Nanobody mutations against a bacterial DUF1993 domain-containing protein

The target is a bacterial DUF1993 domain-containing protein: MTLSMYQASVPVFLRALSNLQHVLRKGEAHAEARKYDPTLLLQGRLTVDMLPLTRQVQIATDMAKNGCARLAGVDPLKFEDNETSFAELHARIDRAVEYIKSFKAAQIDGSETRAVTIKTRSGEQHFEGEGYLLHFVIPNLFFHCTTAYAILREAGADLGKIDFIGKS

The starting binder is a nanobody, numbered sequentially along its chain: EVQLVESGGGLVQPGGSLRLSCTTSTSISTILVMGWYRQAPGKQRELVASIKHNGNTDYADSMKGRFTISRDNARNTVFLEMNNLTTEDTAVYYCNARRFGRRGGLDSYWGQGTQVTVSS

Predicted starting complex, target first:
Amino acid sequence: MTLSMYQASVPVFLRALSNLQHVLRKGEAHAEARKYDPTLLLQGRLTVDMLPLTRQVQIATDMAKNGCARLAGVDPLKFEDNETSFAELHARIDRAVEYIKSFKAAQIDGSETRAVTIKTRSGEQHFEGEGYLLHFVIPNLFFHCTTAYAILREAGADLGKIDFIGKS
Amino acid sequence: EVQLVESGGGLVQPGGSLRLSCTTSTSISTILVMGWYRQAPGKQRELVASIKHNGNTDYADSMKGRFTISRDNARNTVFLEMNNLTTEDTAVYYCNARRFGRRGGLDSYWGQGTQVTVSS
């Protein structure tokens, strides 16, 4: 038995996004307990040339959403990047989850050799589906989820690794 | 807001064919579901066909095999190919678009409609 492309993608993405929501809730609760406006956390960044929390969440949702669509051979649904509150970031994650769940295993399985071309800031990158999933989507998804975690933890939120990984 | 403009309606003989078009003012890449609905005089508006952004289609049972929905992302256009038309297909045909609302749920947008008349 081998791991299918669907099993290596959709369940992994959904779990990562669920854990991201949990991390965000704890970050918001921290601001509320300390009696400051939680929207101040949205501007937080680990250093001056790294992206703020809002952008980390936006990119994390895009990695999962676009990764799923491209493995399925579909151009991804576009989300606007206009969130200004934790509530709107949660709604974005909910939309990404709903979209990802709309894809069936039959659309994604067999995509190991599917040609995927993406445009990045450094130009076009060309992949096959397996390499795209394992070496581009998954690392980027967790990079941005971890960075969101780290921004909130650095701001004093009561977060540990279990919050990031989730409980079994 | 999303504006929708239907075209392609008209008068056709029973057994004939028509192609309806719906063009969106906003990039179709932001729209989750496009659909065609129809409303005959004195009747409720009913689904004819829909197409999701992921390519999945849905058809009302009475339209299966006769009607085909498709989309052209480059032209921001959705088509309805209607074949083997009968007088029961006479109605105003409406284009519908649905996309995620900023705070959740789905926002729904309608065109003004295009008349299809099937008569001998």

All structures and binding changes here are computed predictions, not measurements.

Trial 1 applies p.Arg102Tyr to the starting binder, our initial reference. Arg102, in CDR3, forms a salt bridge with target Glu88 and hydrogen-bonds to the backbone of target Asn82. The predicted annotation is strongly affinity-reducing. The variant has no reliable placement on the target, plausibly because tyrosine lacks the charge to pair with Glu88.

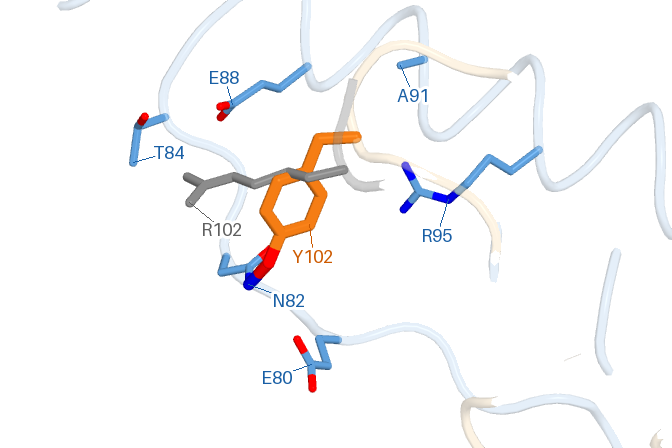
The p.Arg102Tyr site, with the old side chain in gray, the new one in orange, and target residues including Asn82 and Glu88 in blue. The close-ups each come from a single predicted structure, whose polar contacts are dashed; only those that persist from model to model count as bonds in the text.

Trial 2 is p.Phe100Pro. Phe100, in CDR3, rests against target Leu77, Phe79, Arg95 and Glu98. The binder carrying proline is predicted to underperform the reference by a wide margin. Its docking is uncertain; proline probably covers too little of this patch and may also distort the loop.

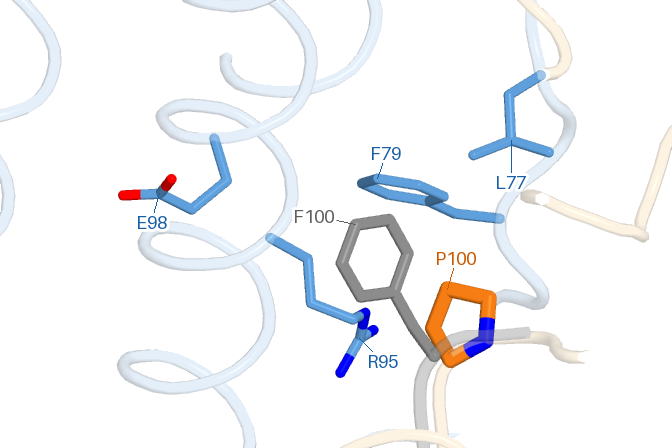
The p.Phe100Pro site with target Leu77, Phe79, Arg95 and Glu98.

Trial 3 combines p.Leu32Phe + p.Phe100Ser + p.Gly104Val. Leu32, in CDR1, grazes target Leu77 and Tyr99, Phe100 covers the patch just described, and binder Gly104 brushes target Ala91. Together, the mutations make for a much worse predicted binder. No dependable complex emerges. Losing the Phe100 ring is a suspect, but three simultaneous changes prevent assigning blame.

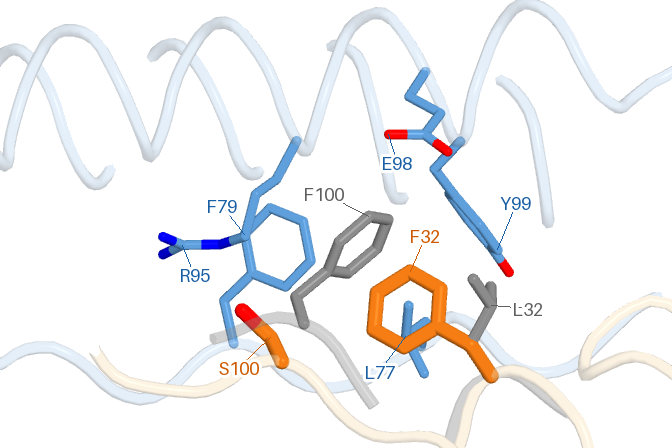
The p.Leu32Phe and p.Phe100Ser sites, overlaid on the reference pose, with target Leu77, Phe79, Arg95, Glu98 and Tyr99.

Trial 4 is p.Ser29Tyr + p.His53Leu + p.Phe100Arg. Besides Phe100, it replaces Ser29, whose backbone hydrogen-bonds to that of target Lys78, and CDR2's His53, which contacts target Pro76 and Leu77 and hydrogen-bonds to Tyr99 and the Asp75 backbone. The computed annotation is sharply affinity-reducing. The binding mode is unresolved. Leucine cannot make histidine's side-chain hydrogen bonds, and arginine may be repelled by target Arg95, though neither effect is isolated.

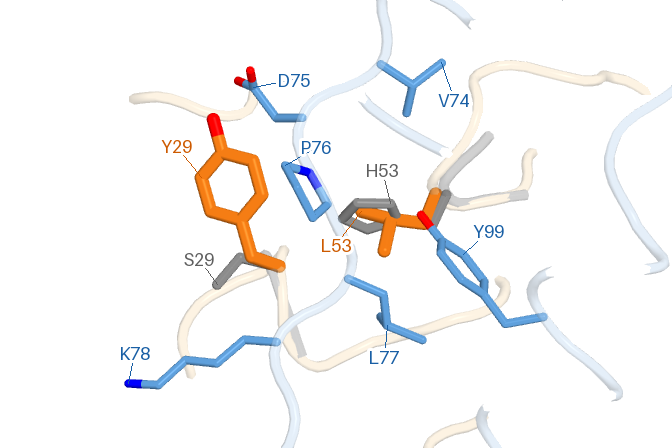
The p.Ser29Tyr and p.His53Leu sites, overlaid on the reference pose, with target Asp75, Pro76, Leu77, Lys78 and Tyr99.

Trial 5, p.Phe100Gln, again replaces the ring lying against target Leu77, Phe79, Arg95 and Glu98. This binder falls far short of the reference in predicted binding. It finds no convincing orientation, suggesting that a flexible polar chain cannot replace a broad nonpolar face.

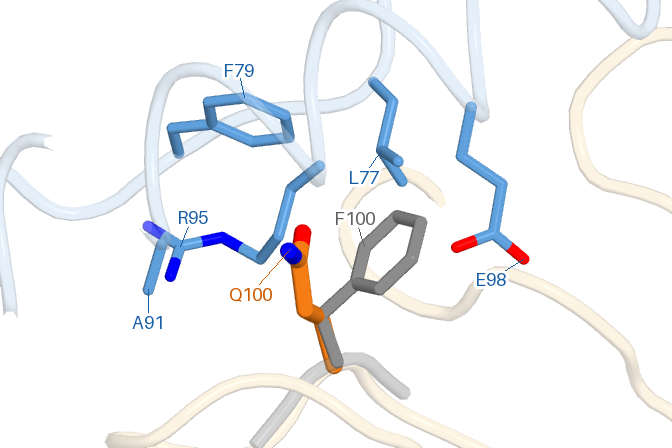
The p.Phe100Gln site, overlaid on the reference pose, with target Leu77, Phe79, Arg95 and Glu98.

Trial 6 is p.Ser29Trp + p.Asn54Leu + p.Arg102Lys. Ser29 and Arg102 bond to target Lys78 and to Asn82 and Glu88, respectively; Asn54, in CDR2, hydrogen-bonds to target Ser102 and touches Phe103. The combination makes for a far weaker predicted binder. Its placement is unreliable. Lysine retains the charge but not arginine's hydrogen-bonding geometry, and leucine removes a polar group, yet any of the three mutations could be responsible.

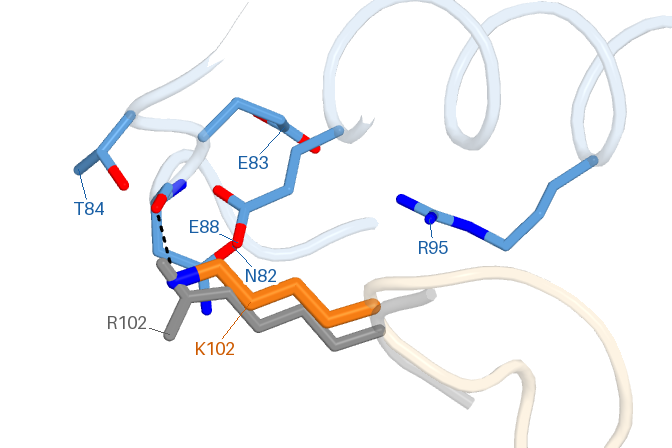
The p.Arg102Lys site with target Asn82, Thr84 and Glu88.

Trial 7 is p.Ser29Asp, at the CDR1 residue paired backbone to backbone with target Lys78. The predicted annotation is roughly affinity-neutral, so the reference stays. Aspartate keeps that hydrogen bond and also leans against Lys78. A bond between backbones probably depends little on this side-chain swap.

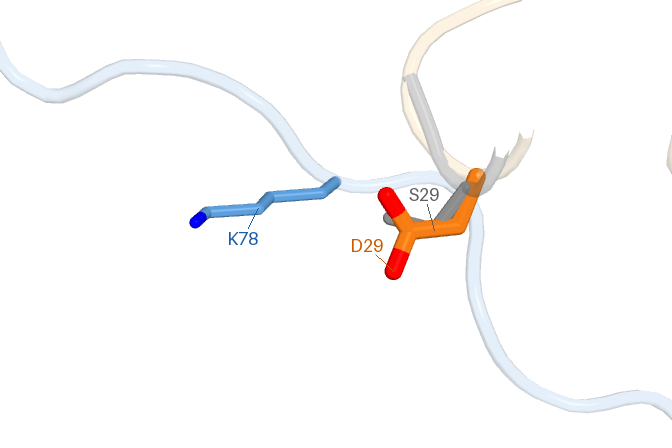
The p.Ser29Asp site with target Lys78.

Trial 8 tests p.Leu32Phe alone, where leucine only skims target Leu77 and Tyr99. The binder carrying it is predicted to outperform the reference greatly, and becomes the new reference. Phe32 packs against target Glu98, Tyr99 and Ser102, apparently filling space that leucine leaves open. Binder Asn56 gains hydrogen bonds to the target, while His53 loses its bond to target Asp75 and Phe100 its contact with target Phe79. Trial 3's loss therefore probably comes from its other mutations.

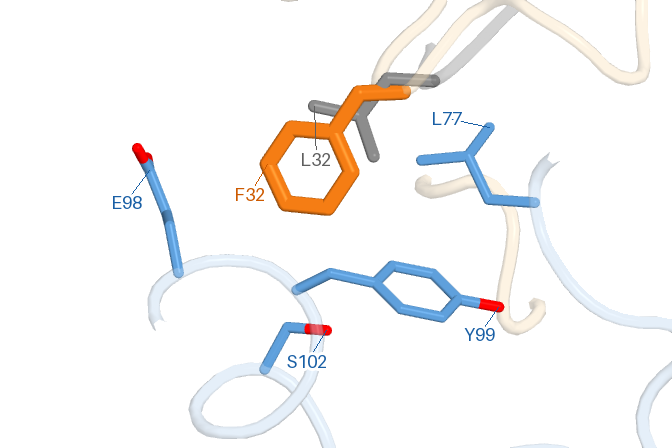
The p.Leu32Phe site with target Leu77, Glu98, Tyr99 and Ser102.

Trial 9 is p.Asn56Trp. Asn56, in CDR2, now hydrogen-bonds to target Gln107 and the Ser102 backbone. Against the target, the mutation makes for a worse predicted binder. Tryptophan gives up both bonds and rests on target Lys104, which seems insufficient compensation in this setting.

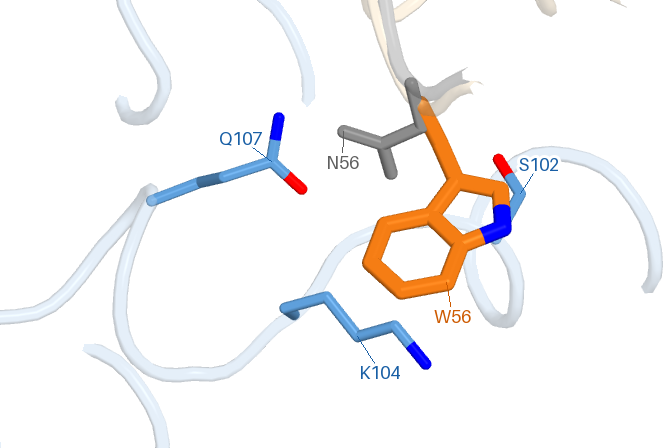
The p.Asn56Trp site with target Ser102, Lys104 and Gln107.

Trial 10 is p.Phe100Val, where the ring now contacts target Leu77, Arg95 and Glu98. The computed annotation is strongly affinity-reducing. No trustworthy complex results. Valine is nonpolar but short, so size and shape probably matter alongside hydrophobicity.

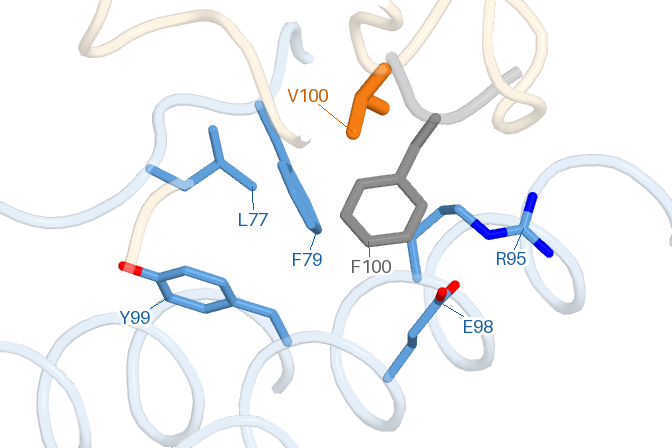
The p.Phe100Val site with target Leu77, Arg95, Glu98 and Tyr99.

Trial 11 is p.His53Gln. His53 touches target Pro76, Leu77 and Tyr99, and hydrogen-bonds to the last. The glutamine variant outperforms the reference in predicted binding and replaces it. Gln53 leaves Pro76 but keeps the other contacts and restores the hydrogen bond to the target's Asp75 backbone. Its flexible amide may reach both polar partners more easily than a rigid ring.

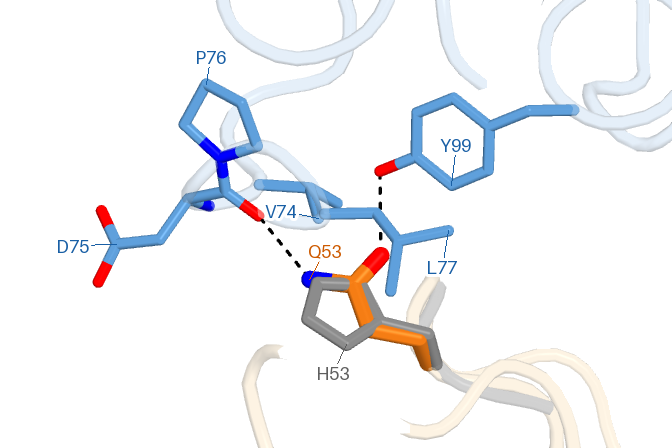
The p.His53Gln site with target Asp75, Pro76, Leu77 and Tyr99.

Trial 12 is p.Lys52Arg, at a CDR2 lysine lying against target Ser102. The mutation makes for a weaker predicted binder. Arg52 has no consistent target contact, and binder Asn54 loses a backbone hydrogen bond to target Gln107, although binder Arg102 gains a bond to target Thr84. The bulkier tip may fit poorly here despite the conserved charge.

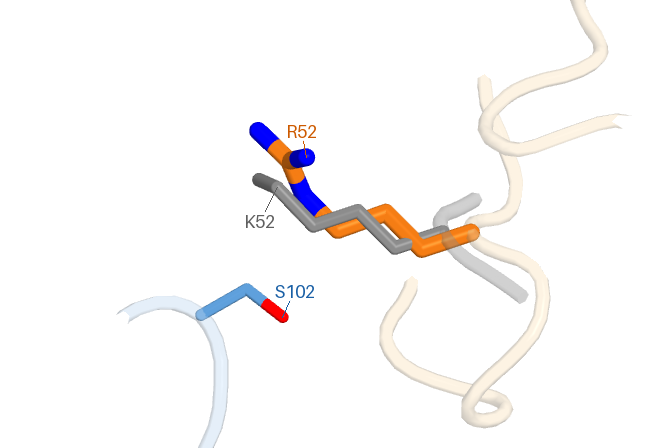
The p.Lys52Arg site with target Ser102.

Trial 13 revisits p.Asn56Trp with Gln53 in place; Asn56 still bonds to target Ser102 and Gln107. The predicted annotation is affinity-reducing. Again, contact with target Lys104 replaces both hydrogen bonds, the likely cost. Binder Phe32 also loses contact with target Glu98, and binder Arg103 loses a salt bridge to target Glu88.

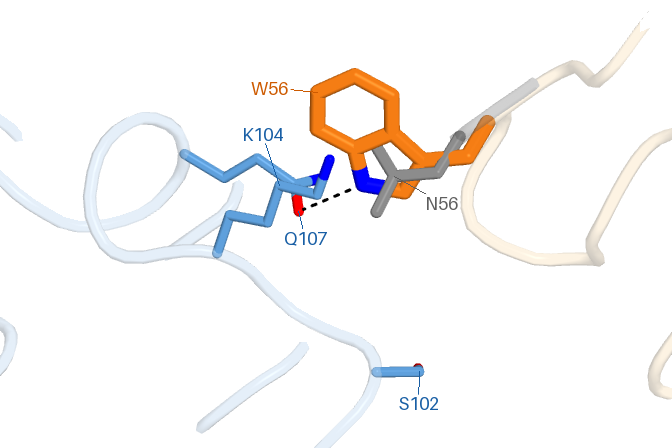
The p.Asn56Trp site in the Gln53 background, with target Ser102, Lys104 and Gln107.

Trial 14 combines p.Asn54His + p.Asn56Trp + p.Gly101Asn. Asn54 touches target Val74 and Phe103, both asparagines hydrogen-bond to target Ser102 and Gln107, and Gly101, in CDR3, grazes target Arg95. This binder is predicted to outperform the reference, and all three mutations carry forward. His54 packs against target Tyr99 and Phe103 and hydrogen-bonds to Ser102 and Gln107. Trp56 rests on target Lys104 and Gln107, and the Asn101 backbone bonds to target Arg95. Binder Arg102 loses packing, and Arg103 its salt bridge, with target Glu88. Histidine may supply polar contacts that make tryptophan affordable, but the gain belongs to the set.

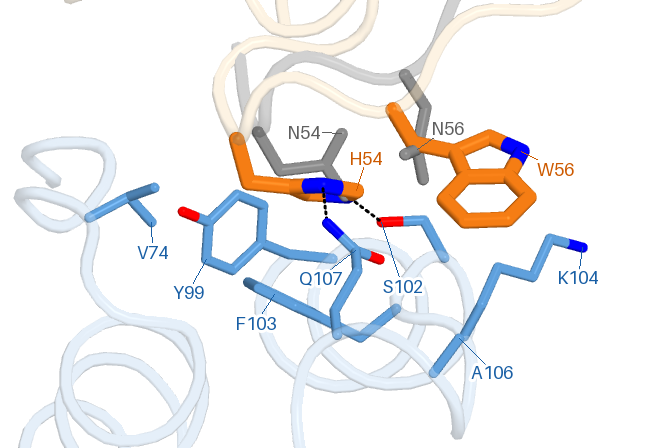
The p.Asn54His and p.Asn56Trp sites with target Tyr99, Ser102, Phe103, Lys104 and Gln107.

Trial 15 is p.Phe32His + p.His54Leu + p.Asn101Pro. Phe32 lies against target Leu77, Glu98, Tyr99 and Ser102, while His54 and Asn101 hold the contacts just described. These mutations make for a much worse predicted binder. Its docking is uncertain. A more polar ring at 32, lost hydrogen bonds at 54 and a constrained backbone at 101 could each contribute.

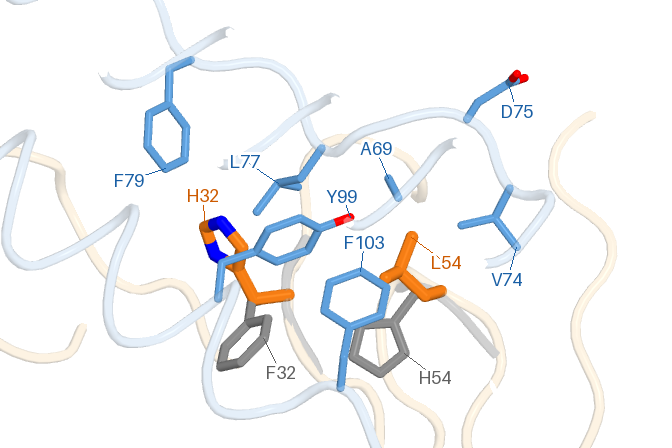
The p.Phe32His and p.His54Leu sites, overlaid on the reference pose, with target Val74, Leu77, Tyr99 and Phe103.

The best design is that of trial 14, carrying p.Leu32Phe + p.His53Gln + p.Asn54His + p.Asn56Trp + p.Gly101Asn. It has a confidently modelled interface and far better predicted binding than the starting nanobody.

Its sequence is: EVQLVESGGGLVQPGGSLRLSCTTSTSISTIFVMGWYRQAPGKQRELVASIKQHGWTDYADSMKGRFTISRDNARNTVFLEMNNLTTEDTAVYYCNARRFNRRGGLDSYWGQGTQVTVSS

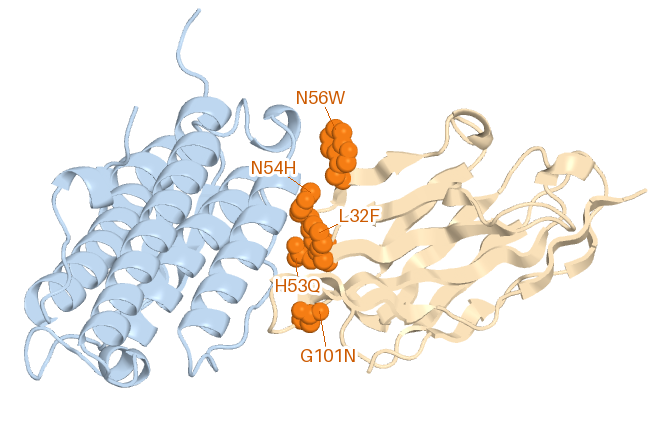
The final complex, with the target in pale blue, the binder in pale orange, and side chains that differ from the start as orange spheres.

For this target, the predictions favor phenylalanine at binder positions 32 and 100, covering target Leu77 and the helical surface from Arg95 to Ser102. Around these rings they favor hydrogen-bonding side chains: Gln53 toward target Tyr99 and the Asp75 backbone, and His54 toward target Ser102 and Gln107. They also favor keeping binder Lys52 against target Ser102, and binder Arg102 paired with target Glu88. His54, Trp56 and Asn101 are supported only as a group, and binder position 29 tolerates aspartate without benefit.

The predictions disfavor small or polar replacements for Phe100, tyrosine at 102, arginine at 52, and tryptophan at 56 on its own. Leucine at 53 or 54 also warrants caution, although it appears only alongside other mutations.